The target was a PIN domain-containing protein from Cyanophyceae, possibly represented here by just one of its domains.

Target sequence: MKRLIDSCILIDHFNGITQATVYLKAHRDESYISVITKAEVLIGFDDDNSFEKAGELLSHFPLIDLDVNITDLVIQIRREQIKKKATKQPNKKVIQWKLPDAIQAAIALYYNLKLVTRNTQDFDLNQHPFIEIPYTI

Starting nanobody (VHH), numbered sequentially along the chain: QVQLQESGGGLVQAGGSLRLSCAASGSTISDYSTTWYRQAPGKQREWVATMYHDGSTYYASSVEGRFTLSRDNAKNTVYLQMNSLKPEDTAVYYCNLPNVEENYWGQGTQVTVSS

Folding the sequences together gives this model.
């Protein structure tokens, strides 16, 4: 199963987190990034030299665009999450994804990718079989 | 060449059950995730459920607890067991093998739930 790399993994790599660098090297040939990941990572570089080096690294990943199929899936899932919160089901965690996370999840679902992320606040391995948590820090 | 054939649709009373089949040829279905979508007249296509190649499952909230995915590798087939059917489940159901490079779709099977 191919992978979709979330922004936090690339940000960890650029911040010198060894576990991220090891993970990215080990899975280089199986990994995609989305246009959301590209944007979130690159806006964090205020130095032109670092920006260009980060851009070169990201260019080695196949890039997934956002289209109407992904958008419709986001809409369906988010509307279901909003309805579930409104019913206030007891003893059940009510998941509410922010839009960037919802887009990444929808891409992973639509294309059969594992979303590789450290975001355990919004994603849970027991509820979301498409999630991979590659390391903890 | 991968081909998908859905079957098992039909007319059923509300509260009834149906089992849809997605049979694959030209590939091994357990090497893929299998996704069901549905589309009612005048509505957008709706994701229903996904079975991953490792056998784990993920369901839309509208069907969770009522629909169950299973797989028979010997028959190269994924099943969607639909229980407690409601009129709002009326749609054409499509089987899909999602892939970034090439998505495979079946022709669809009609499910009609009368009140």
């Amino acid at each position: 199963m191919k992978r979709l790399i979330d922004s936090c993994i690339l940000i960890d790599h650029f911040n010198g987190i060894t576990q991220a660098t090891v993970y990215l090297k080990a899975h280089r040939d199986e990994s995609y990034i989305s246009v959301i990941t590209k944007a979130e990572v690159l806006i964090g570089f205020d130095d032109d030299n670092s920006f260009e080096k980060a851009g070169e690294l990201l260019s080695h990943f196949p890039l997934i665009d956002l289209d109407v199929n992904i958008t419709d899936l986001v809409i369906q899932i988010r509307r279901e999450q909003i309805k579930k919160k409104a019913t206030k089901q007891p003893n059940k965690k009510v998941i509410q994804w922010k839009l960037p996370d919802a887009i990444q999840a929808a891409i992973a679902l639509y294309y059969n990718l594992k979303l590789v992320t450290r975001n355990t606040q919004d994603f849970d391995l027991n509820q979301h079989p498409f999630i991979e948590i590659p390391y903890t820090i | 060449q991968v081909q998908l054939q859905e079957s098992g649709g039909g007319l059923v009373q509300a509260g009834g059950s149906l089992r849809l089949s997605c049979a694959a040829s030209g590939s091994t279905i357990s090497d893929y995730s299998t996704t069901w979508y549905r589309q009612a007249p005048g509505k957008q296509r709706e994701w229903v459920a996904t079975m991953y190649h490792d056998g784990s499952t993920y369901y839309a909230s509208s069907v969770e607890g009522r629909f169950t995915l299973s797989r028979d590798n010997a028959k190269n087939t994924v099943y969607l067991q639909m229980n407690s059917l409601k009129p709002e489940d009326t749609a054409v159901y499509y089987c899909n093998l999602p892939n970034v490079e090439e998505n495979y779709w079946g022709q669809g099977t009609q499910v009609t739930v009368s009140s």

All structures and effects on binding described here were computed by a prediction model, and none was measured in a laboratory.

## Candidate 1: P98R

P98, in the binder's CDR3 loop, rested against target Y111 and N112. The predicted effect of P98R was strongly negative. The arginine hydrogen-bonded to target Y110, but the binder shifted, separating its W47 from target L109 and its Y52 from target P129. Those losses may have outweighed the new bonds. The starting design remained the parent sequence.

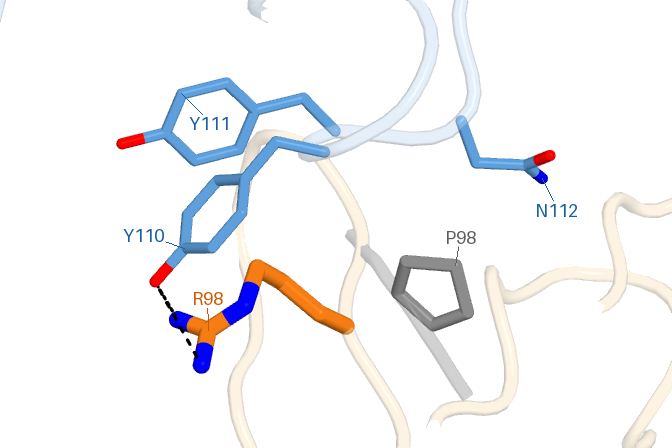
P98R beside target Y110, Y111 and N112, with the old side chain gray, the new one orange and target residues blue. In every panel, a dashed line is a polar contact in that particular model; the text goes by what most predictions agree on, which may be fewer bonds.

## Candidate 2: Y58F/N103L

Binder Y58, in CDR2, lay against target H128, P129 and F130, while N103 in CDR3 grazed target Y110 and Y111. Y58F/N103L scored far below the parent sequence. The binder could not be placed reliably, leaving it unclear whether the missing hydroxyl or the added leucine mattered more.

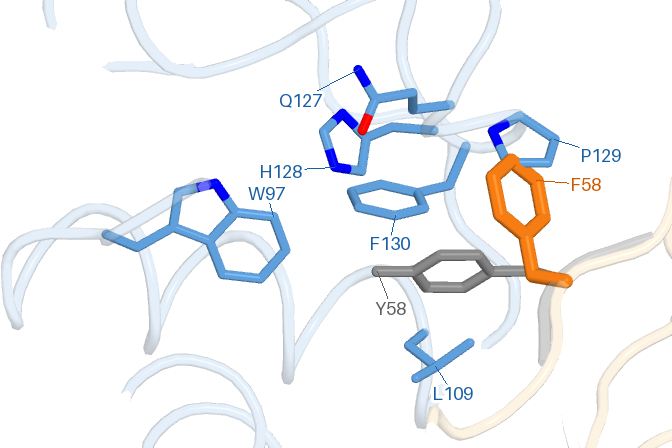
Y58F, overlaid on the earlier pose, near target H128, P129 and F130.

## Candidate 3: S33H/P98Y

S33H/P98Y put aromatic rings in place of CDR1's S33, which hydrogen-bonded to target N112, and P98, which touched target Y111 and N112. The pair was predicted to be highly deleterious. No dependable binding arrangement emerged, perhaps because the larger side chains crowded N112.

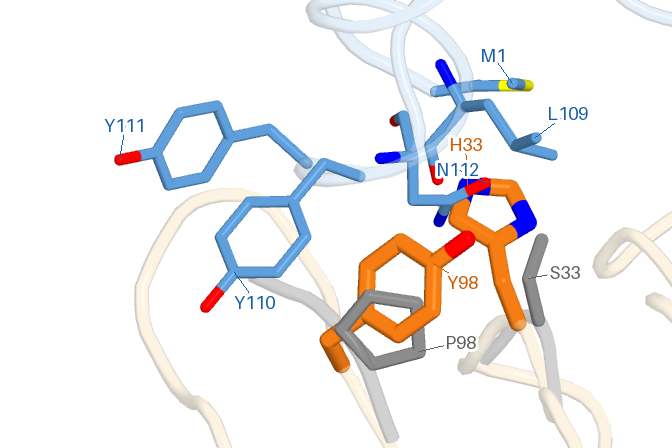
S33H/P98Y, overlaid on the earlier pose, near target Y110, Y111 and N112.

## Candidate 4: Y58F/P98D

Y58F/P98D removed a hydroxyl beside the target's H128–F130 loop and replaced the proline at target Y111 and N112 with an acid. Predicted affinity was much lower. The binder docked differently, with F58 on the target helix bearing L73, Q76, I77 and E80, and D98 in a salt bridge with target K114. These contacts apparently made a poor substitute for the original interface.

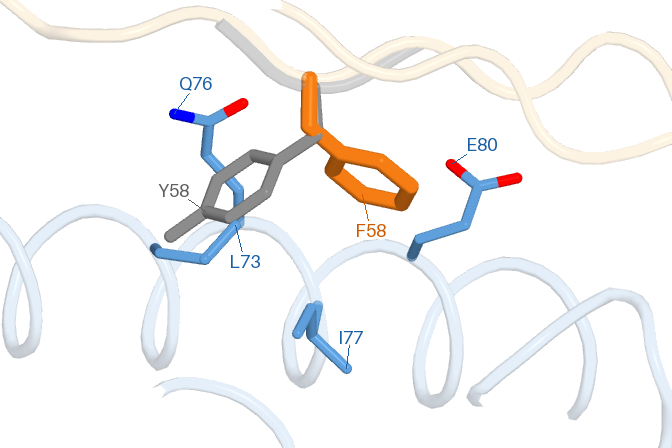
Y58F near target L73, Q76, I77 and E80, with the old binder overlaid on the new pose.

## Candidate 5: E101L

E101 in CDR3 only brushed target Y32. Making it hydrophobic with E101L was predicted to diminish binding sharply. The model no longer settled on a placement for the binder, a result that the glutamate's faint contact did not explain.

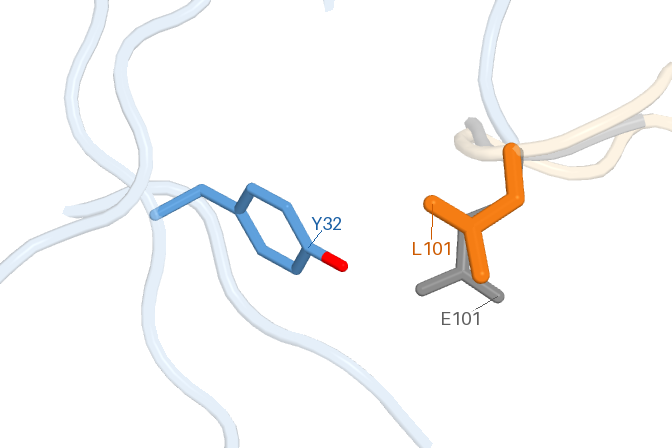
E101L beside target Y32.

## Candidate 6: T57L/P98L

T57L/P98L replaced a CDR2 threonine that skimmed target P129 and the proline next to target Y111 and N112. This candidate scored below the parent sequence. In a different pose, L98 leaned on target Y110 and L57 found no lasting partner, so the added hydrophobic surface seemed to offer little.

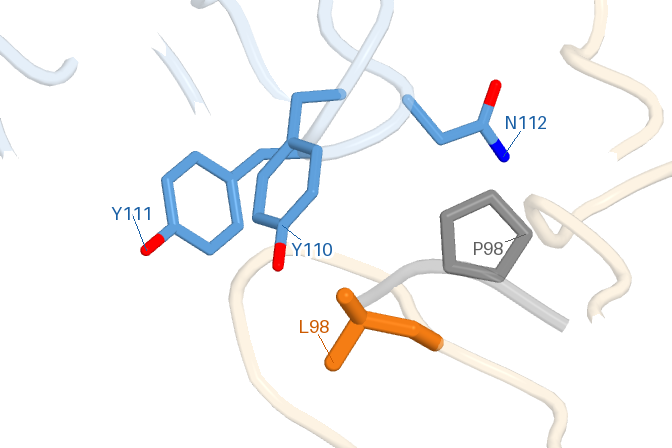
P98L beside target Y110, Y111 and N112.

## Candidate 7: H53S/V100I

H53 in CDR2 had no consistent contact with the target, whereas V100 in CDR3 sat against target Y32, Y111 and L113. The predicted effect of H53S/V100I was positive, and this became the parent sequence. I100 kept Y32 and Y111 and reached target I64 in place of L113, while S53 had no stable partner. Isoleucine's extra carbon may have filled the hydrophobic patch better, though neither swap was tested alone.

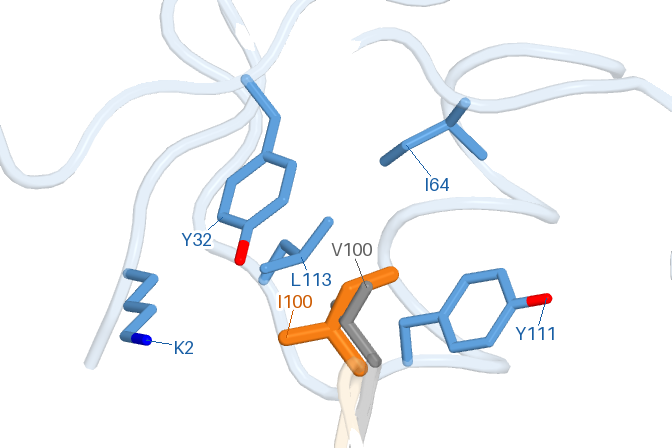
V100I among target Y32, I64, Y111 and L113.

## Candidate 8: P98R

With H53S/V100I in place, P98R again replaced the proline lying against target Y111 and N112. It was predicted to boost binding and joined the parent sequence. R98 hydrogen-bonded to target Y110 and lay against both Y110 and Y111, whose aromatic rings suit arginine's flat, charged tip. Binder W47 gained packing with target Q76 and I77, and binder E46 left the like-charged target E80, although S33 lost its hydrogen bond to target N112.

The contrast with the first candidate showed that a swap's value can depend on its background. The changes at 53 and 100 presumably let the interface accommodate the arginine.

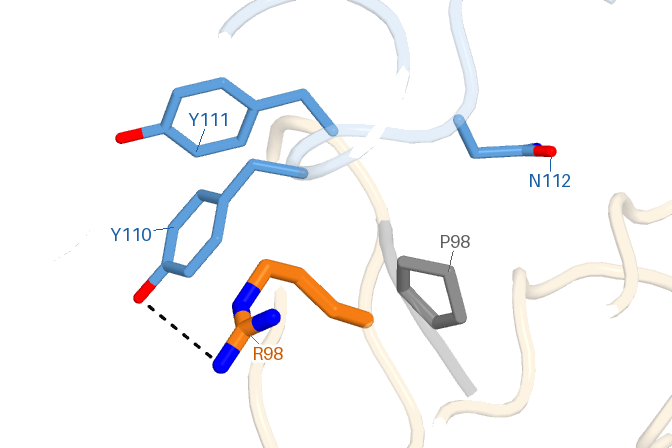
P98R with target Y110, Y111 and N112.

## Candidate 9: S33L/R98V

Binder S33 still touched target N112, and R98 engaged target Y110 and Y111. S33L/R98V made both positions hydrophobic, with a strongly negative predicted effect. No trustworthy pose was found. Losing arginine's hydrogen bond or adding bulk at 33 could have been responsible.

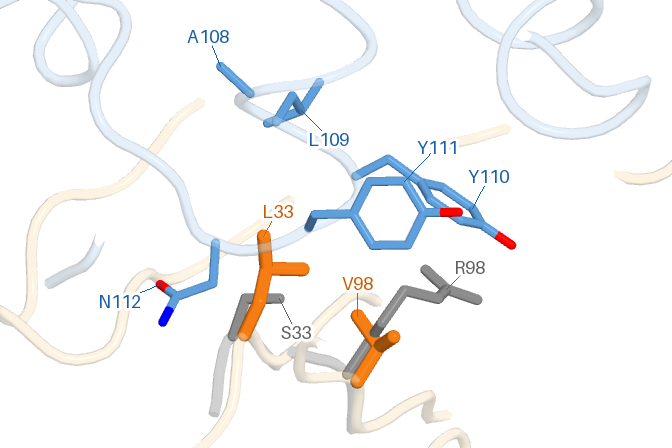
S33L/R98V, overlaid on the earlier pose, along target A108 to N112.

## Candidate 10: N99D

N99D added a negative charge at a CDR3 position that lightly touched target Y111 and N112. The swap was predicted to be neutral and was not kept. D99 stayed just as peripheral, which probably explained its lack of effect. A hydrogen bond from binder Q44 to target D72 disappeared at no evident cost.

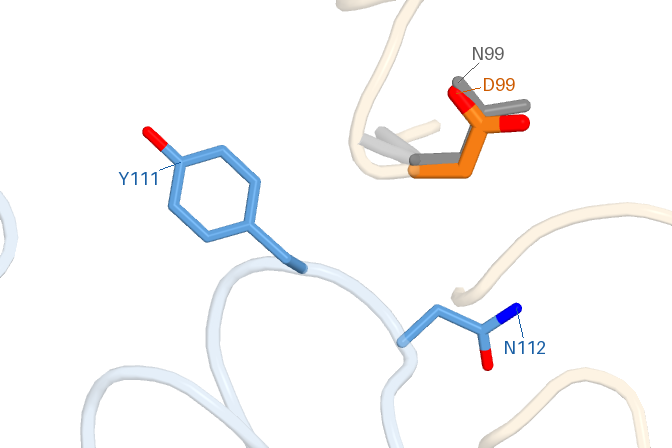
N99D beside target Y111 and N112.

## Candidate 11: S56R

S56R lengthened a CDR2 side chain that rested on target P129. Predicted affinity was far lower. R56 hydrogen-bonded to target H128, but the parent sequence's salt bridge from binder D54 to target K114 was lost, along with the Q44 bond. Making room for arginine may have disturbed the neighbouring part of CDR2.

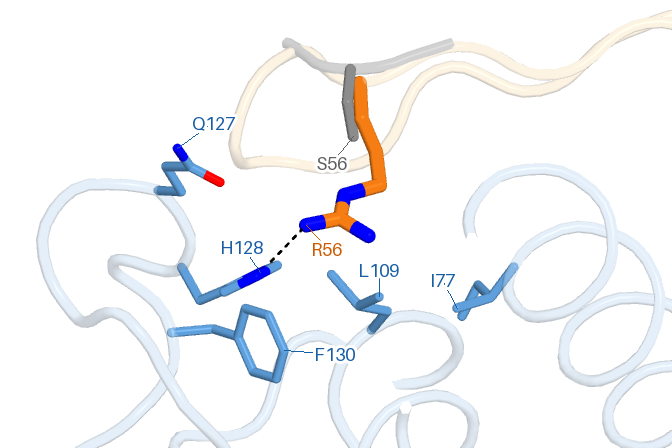
S56R near target Q127, H128 and F130, with the old binder overlaid on the new pose.

## Candidate 12: S53N/Y58V

In the parent sequence, S53 now hydrogen-bonded to target N112 through both backbone and side chain, and Y58 met target L109, H128 and F130. S53N/Y58V was predicted to be severely deleterious. N53 only grazed target M1 and N112, V58 touched target L109, P129 and F130, and binder E46 again approached target E80. Lost hydrogen bonds, the missing ring and charge repulsion could all have contributed.

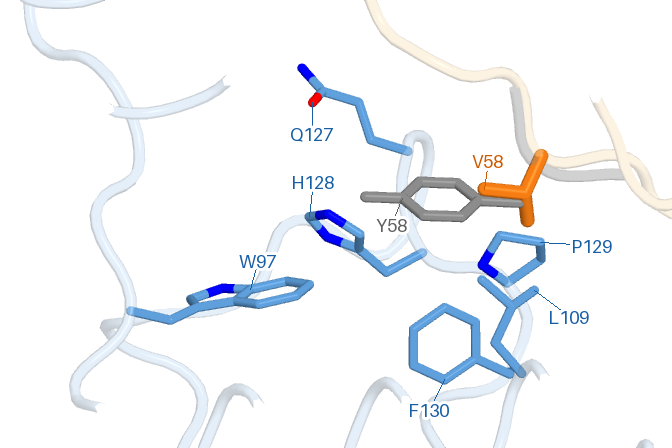
Y58V among target L109, H128, P129 and F130.

## Candidate 13: Y52W/S56G

Y52 in CDR2 nestled among target M1, L109, N112 and F130, and S56 touched target P129. Y52W/S56G scored about level with the parent sequence and was not adopted. W52 kept the tyrosine's partners and added hydrogen bonds to the backbone of target A108 and L113. However, G56 scarcely reached P129 and binder Y58 traded target L109 for W97, so gains and losses may have cancelled.

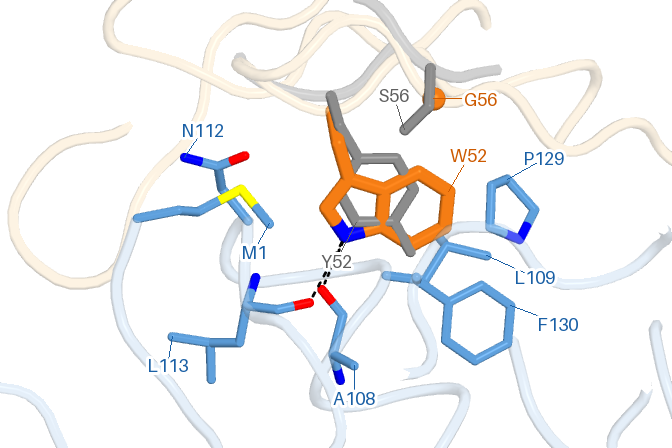
Y52W/S56G among target M1, A108, L109, L113, P129 and F130.

## Candidate 14: Y52W/Y58I

Y52W/Y58I changed both CDR2 tyrosines that bore on target L109 and F130. The predicted effect was negative. W52 added contact with target A108 but lacked the hydrogen bonds just seen, and I58 held only L109, giving up target H128 and F130. Reduced coverage of that loop was a plausible cause, although Y58I was not isolated.

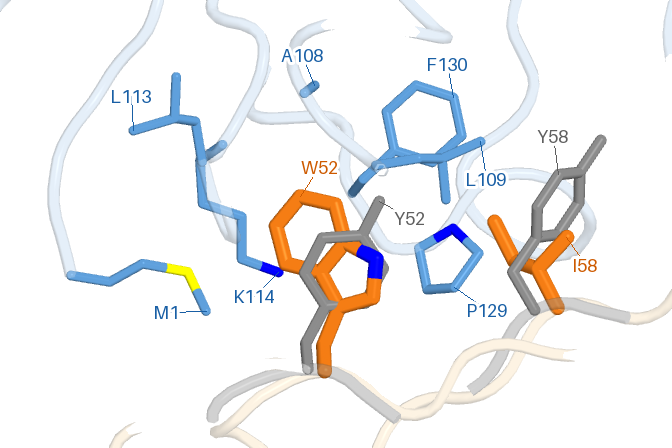
Y52W/Y58I near target M1, A108, L109 and F130.

## Candidate 15: Y52I/D54W

Binder Y52 contacted target M1, L109, N112 and F130, while D54 touched M1 and paired with target K114. Y52I/D54W was predicted to diminish binding greatly. I52 retained only F130, and W54 spread over target M1, L113, K114 and F130 without the salt bridge. Binder W47 and T50 also left L109, suggesting that new hydrophobic contact at 54 could not repay the lost packing and charge pairing.

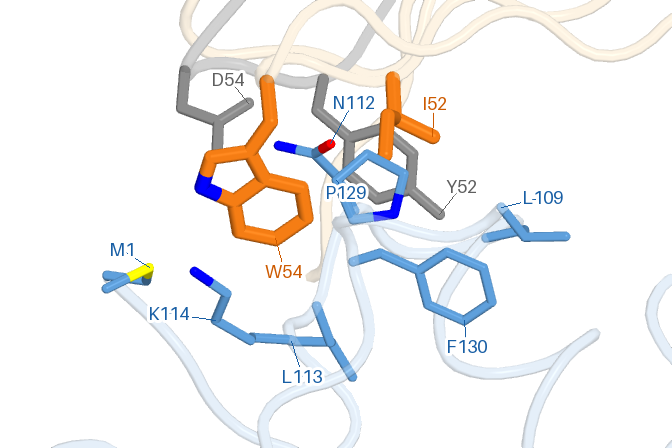
Y52I/D54W among target M1, L113, K114 and F130.

## Candidate 16: Y52W/S53Y

Y52W/S53Y enlarged both the ring among target M1, L109, N112 and F130 and the serine bonded to N112. The candidate scored far below the parent sequence. W52 reached only L109, Y53 met M1 and N112 without serine's hydrogen bonds, and binder W47 lost its backbone bond to target Q76. Adjacent large rings were probably more than this site could hold.

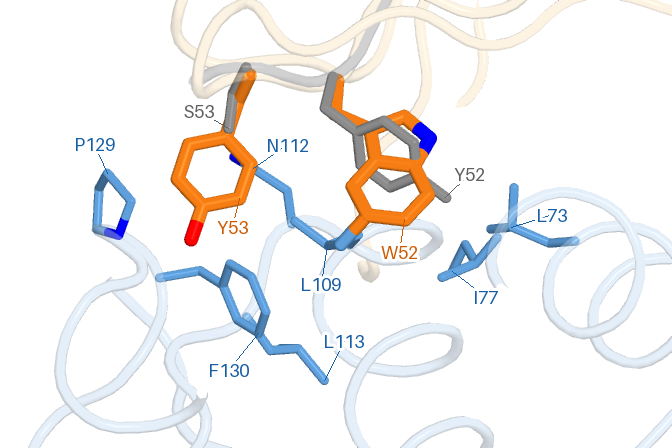
Y52W/S53Y near target L109, N112 and F130, with the old binder overlaid on the new pose.

## Candidate 17: S53Y/D54G

S53Y/D54G replaced the serine bonded to target N112 and the aspartate paired with target K114. Predicted affinity was much lower, and the binder's position became uncertain. Removing both polar side chains may have left CDR2 poorly anchored.

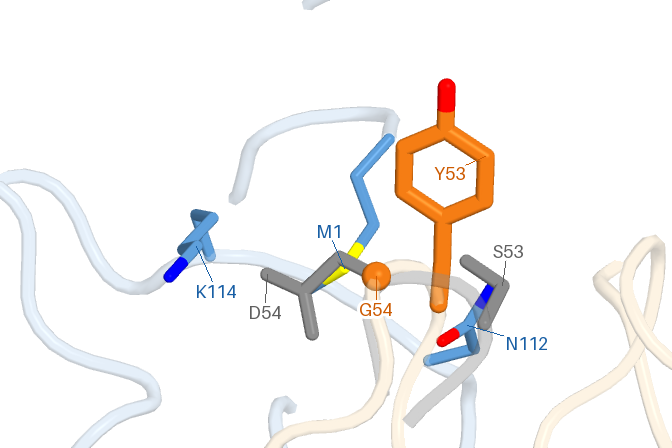
S53Y/D54G, overlaid on the earlier pose, near target M1, N112 and K114.

## Candidate 18: S33G/Y52F

S33G/Y52F removed the small side chain touching target N112 and the hydroxyl from the ring among target M1, L109, N112 and F130. The pair was predicted to be beneficial and was kept. F52 preserved all those partners, G33 only skimmed N112, and binder R98 gained a hydrogen bond to the backbone of target Y110. Trimming may have allowed a closer fit, but the contributions of the two swaps could not be separated.

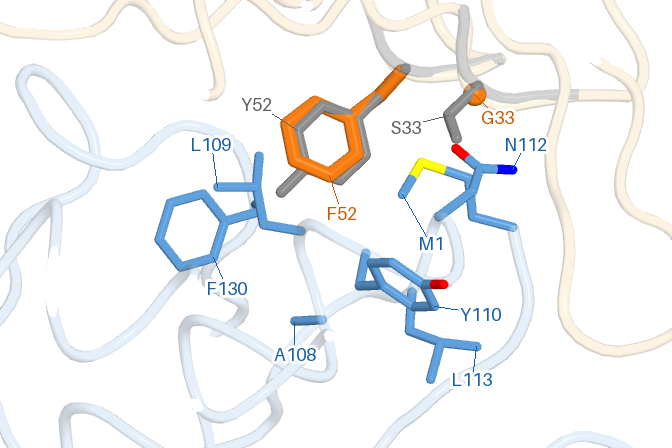
S33G/Y52F among target M1, L109, Y110, N112 and F130.

## What the predictions favored

The best design was candidate 18, which carried S33G/Y52F/H53S/P98R/V100I. It scored far above the starting design, and its interface was modelled with confidence.

Final sequence: QVQLQESGGGLVQAGGSLRLSCAASGSTISDYGTTWYRQAPGKQREWVATMFSDGSTYYASSVEGRFTLSRDNAKNTVYLQMNSLKPEDTAVYYCNLRNIEENYWGQGTQVTVSS

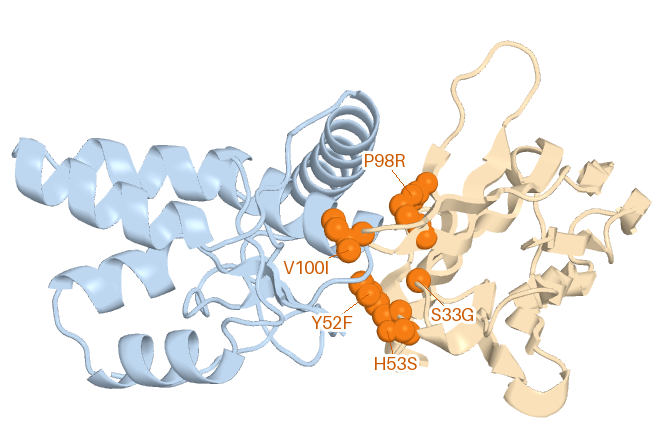
The whole final complex, with the target pale blue, the binder pale orange and side chains that differ from the start as orange spheres.

The predictions favored an aromatic core around target L109 and F130. Binder F52 and Y58 touched both, T50 supported L109, and framework W47 linked L109 to target L73, Q76 and I77. Position 52 accepted different aromatic rings, depending on the accompanying swap. Every candidate that replaced Y58 scored below its parent sequence, though each also carried another change.

Around this core, the model favored short polar side chains in CDR2: S53 bonded to target N112, D54 paired with target K114, and a small residue at 56 beside target P129. Framework S61 and E64, never varied, added a backbone hydrogen bond to target E80 and a salt bridge with target K84. In CDR3, the preferred design set a hydrophobic isoleucine at 100 against target Y32, I64 and Y111, and an arginine at 98 against target Y110 and Y111. That arginine was predicted to help only once H53S/V100I was present.

The predictions argued for keeping binder positions 33, 53 and 56 small, and against aliphatic replacements at 52 or 58, loss of the acid at 54, or leucine at 101. Much of that evidence came from paired swaps, but overall the model preferred modest adjustments that preserved the aromatic core and its polar anchors over new contacts made at their expense.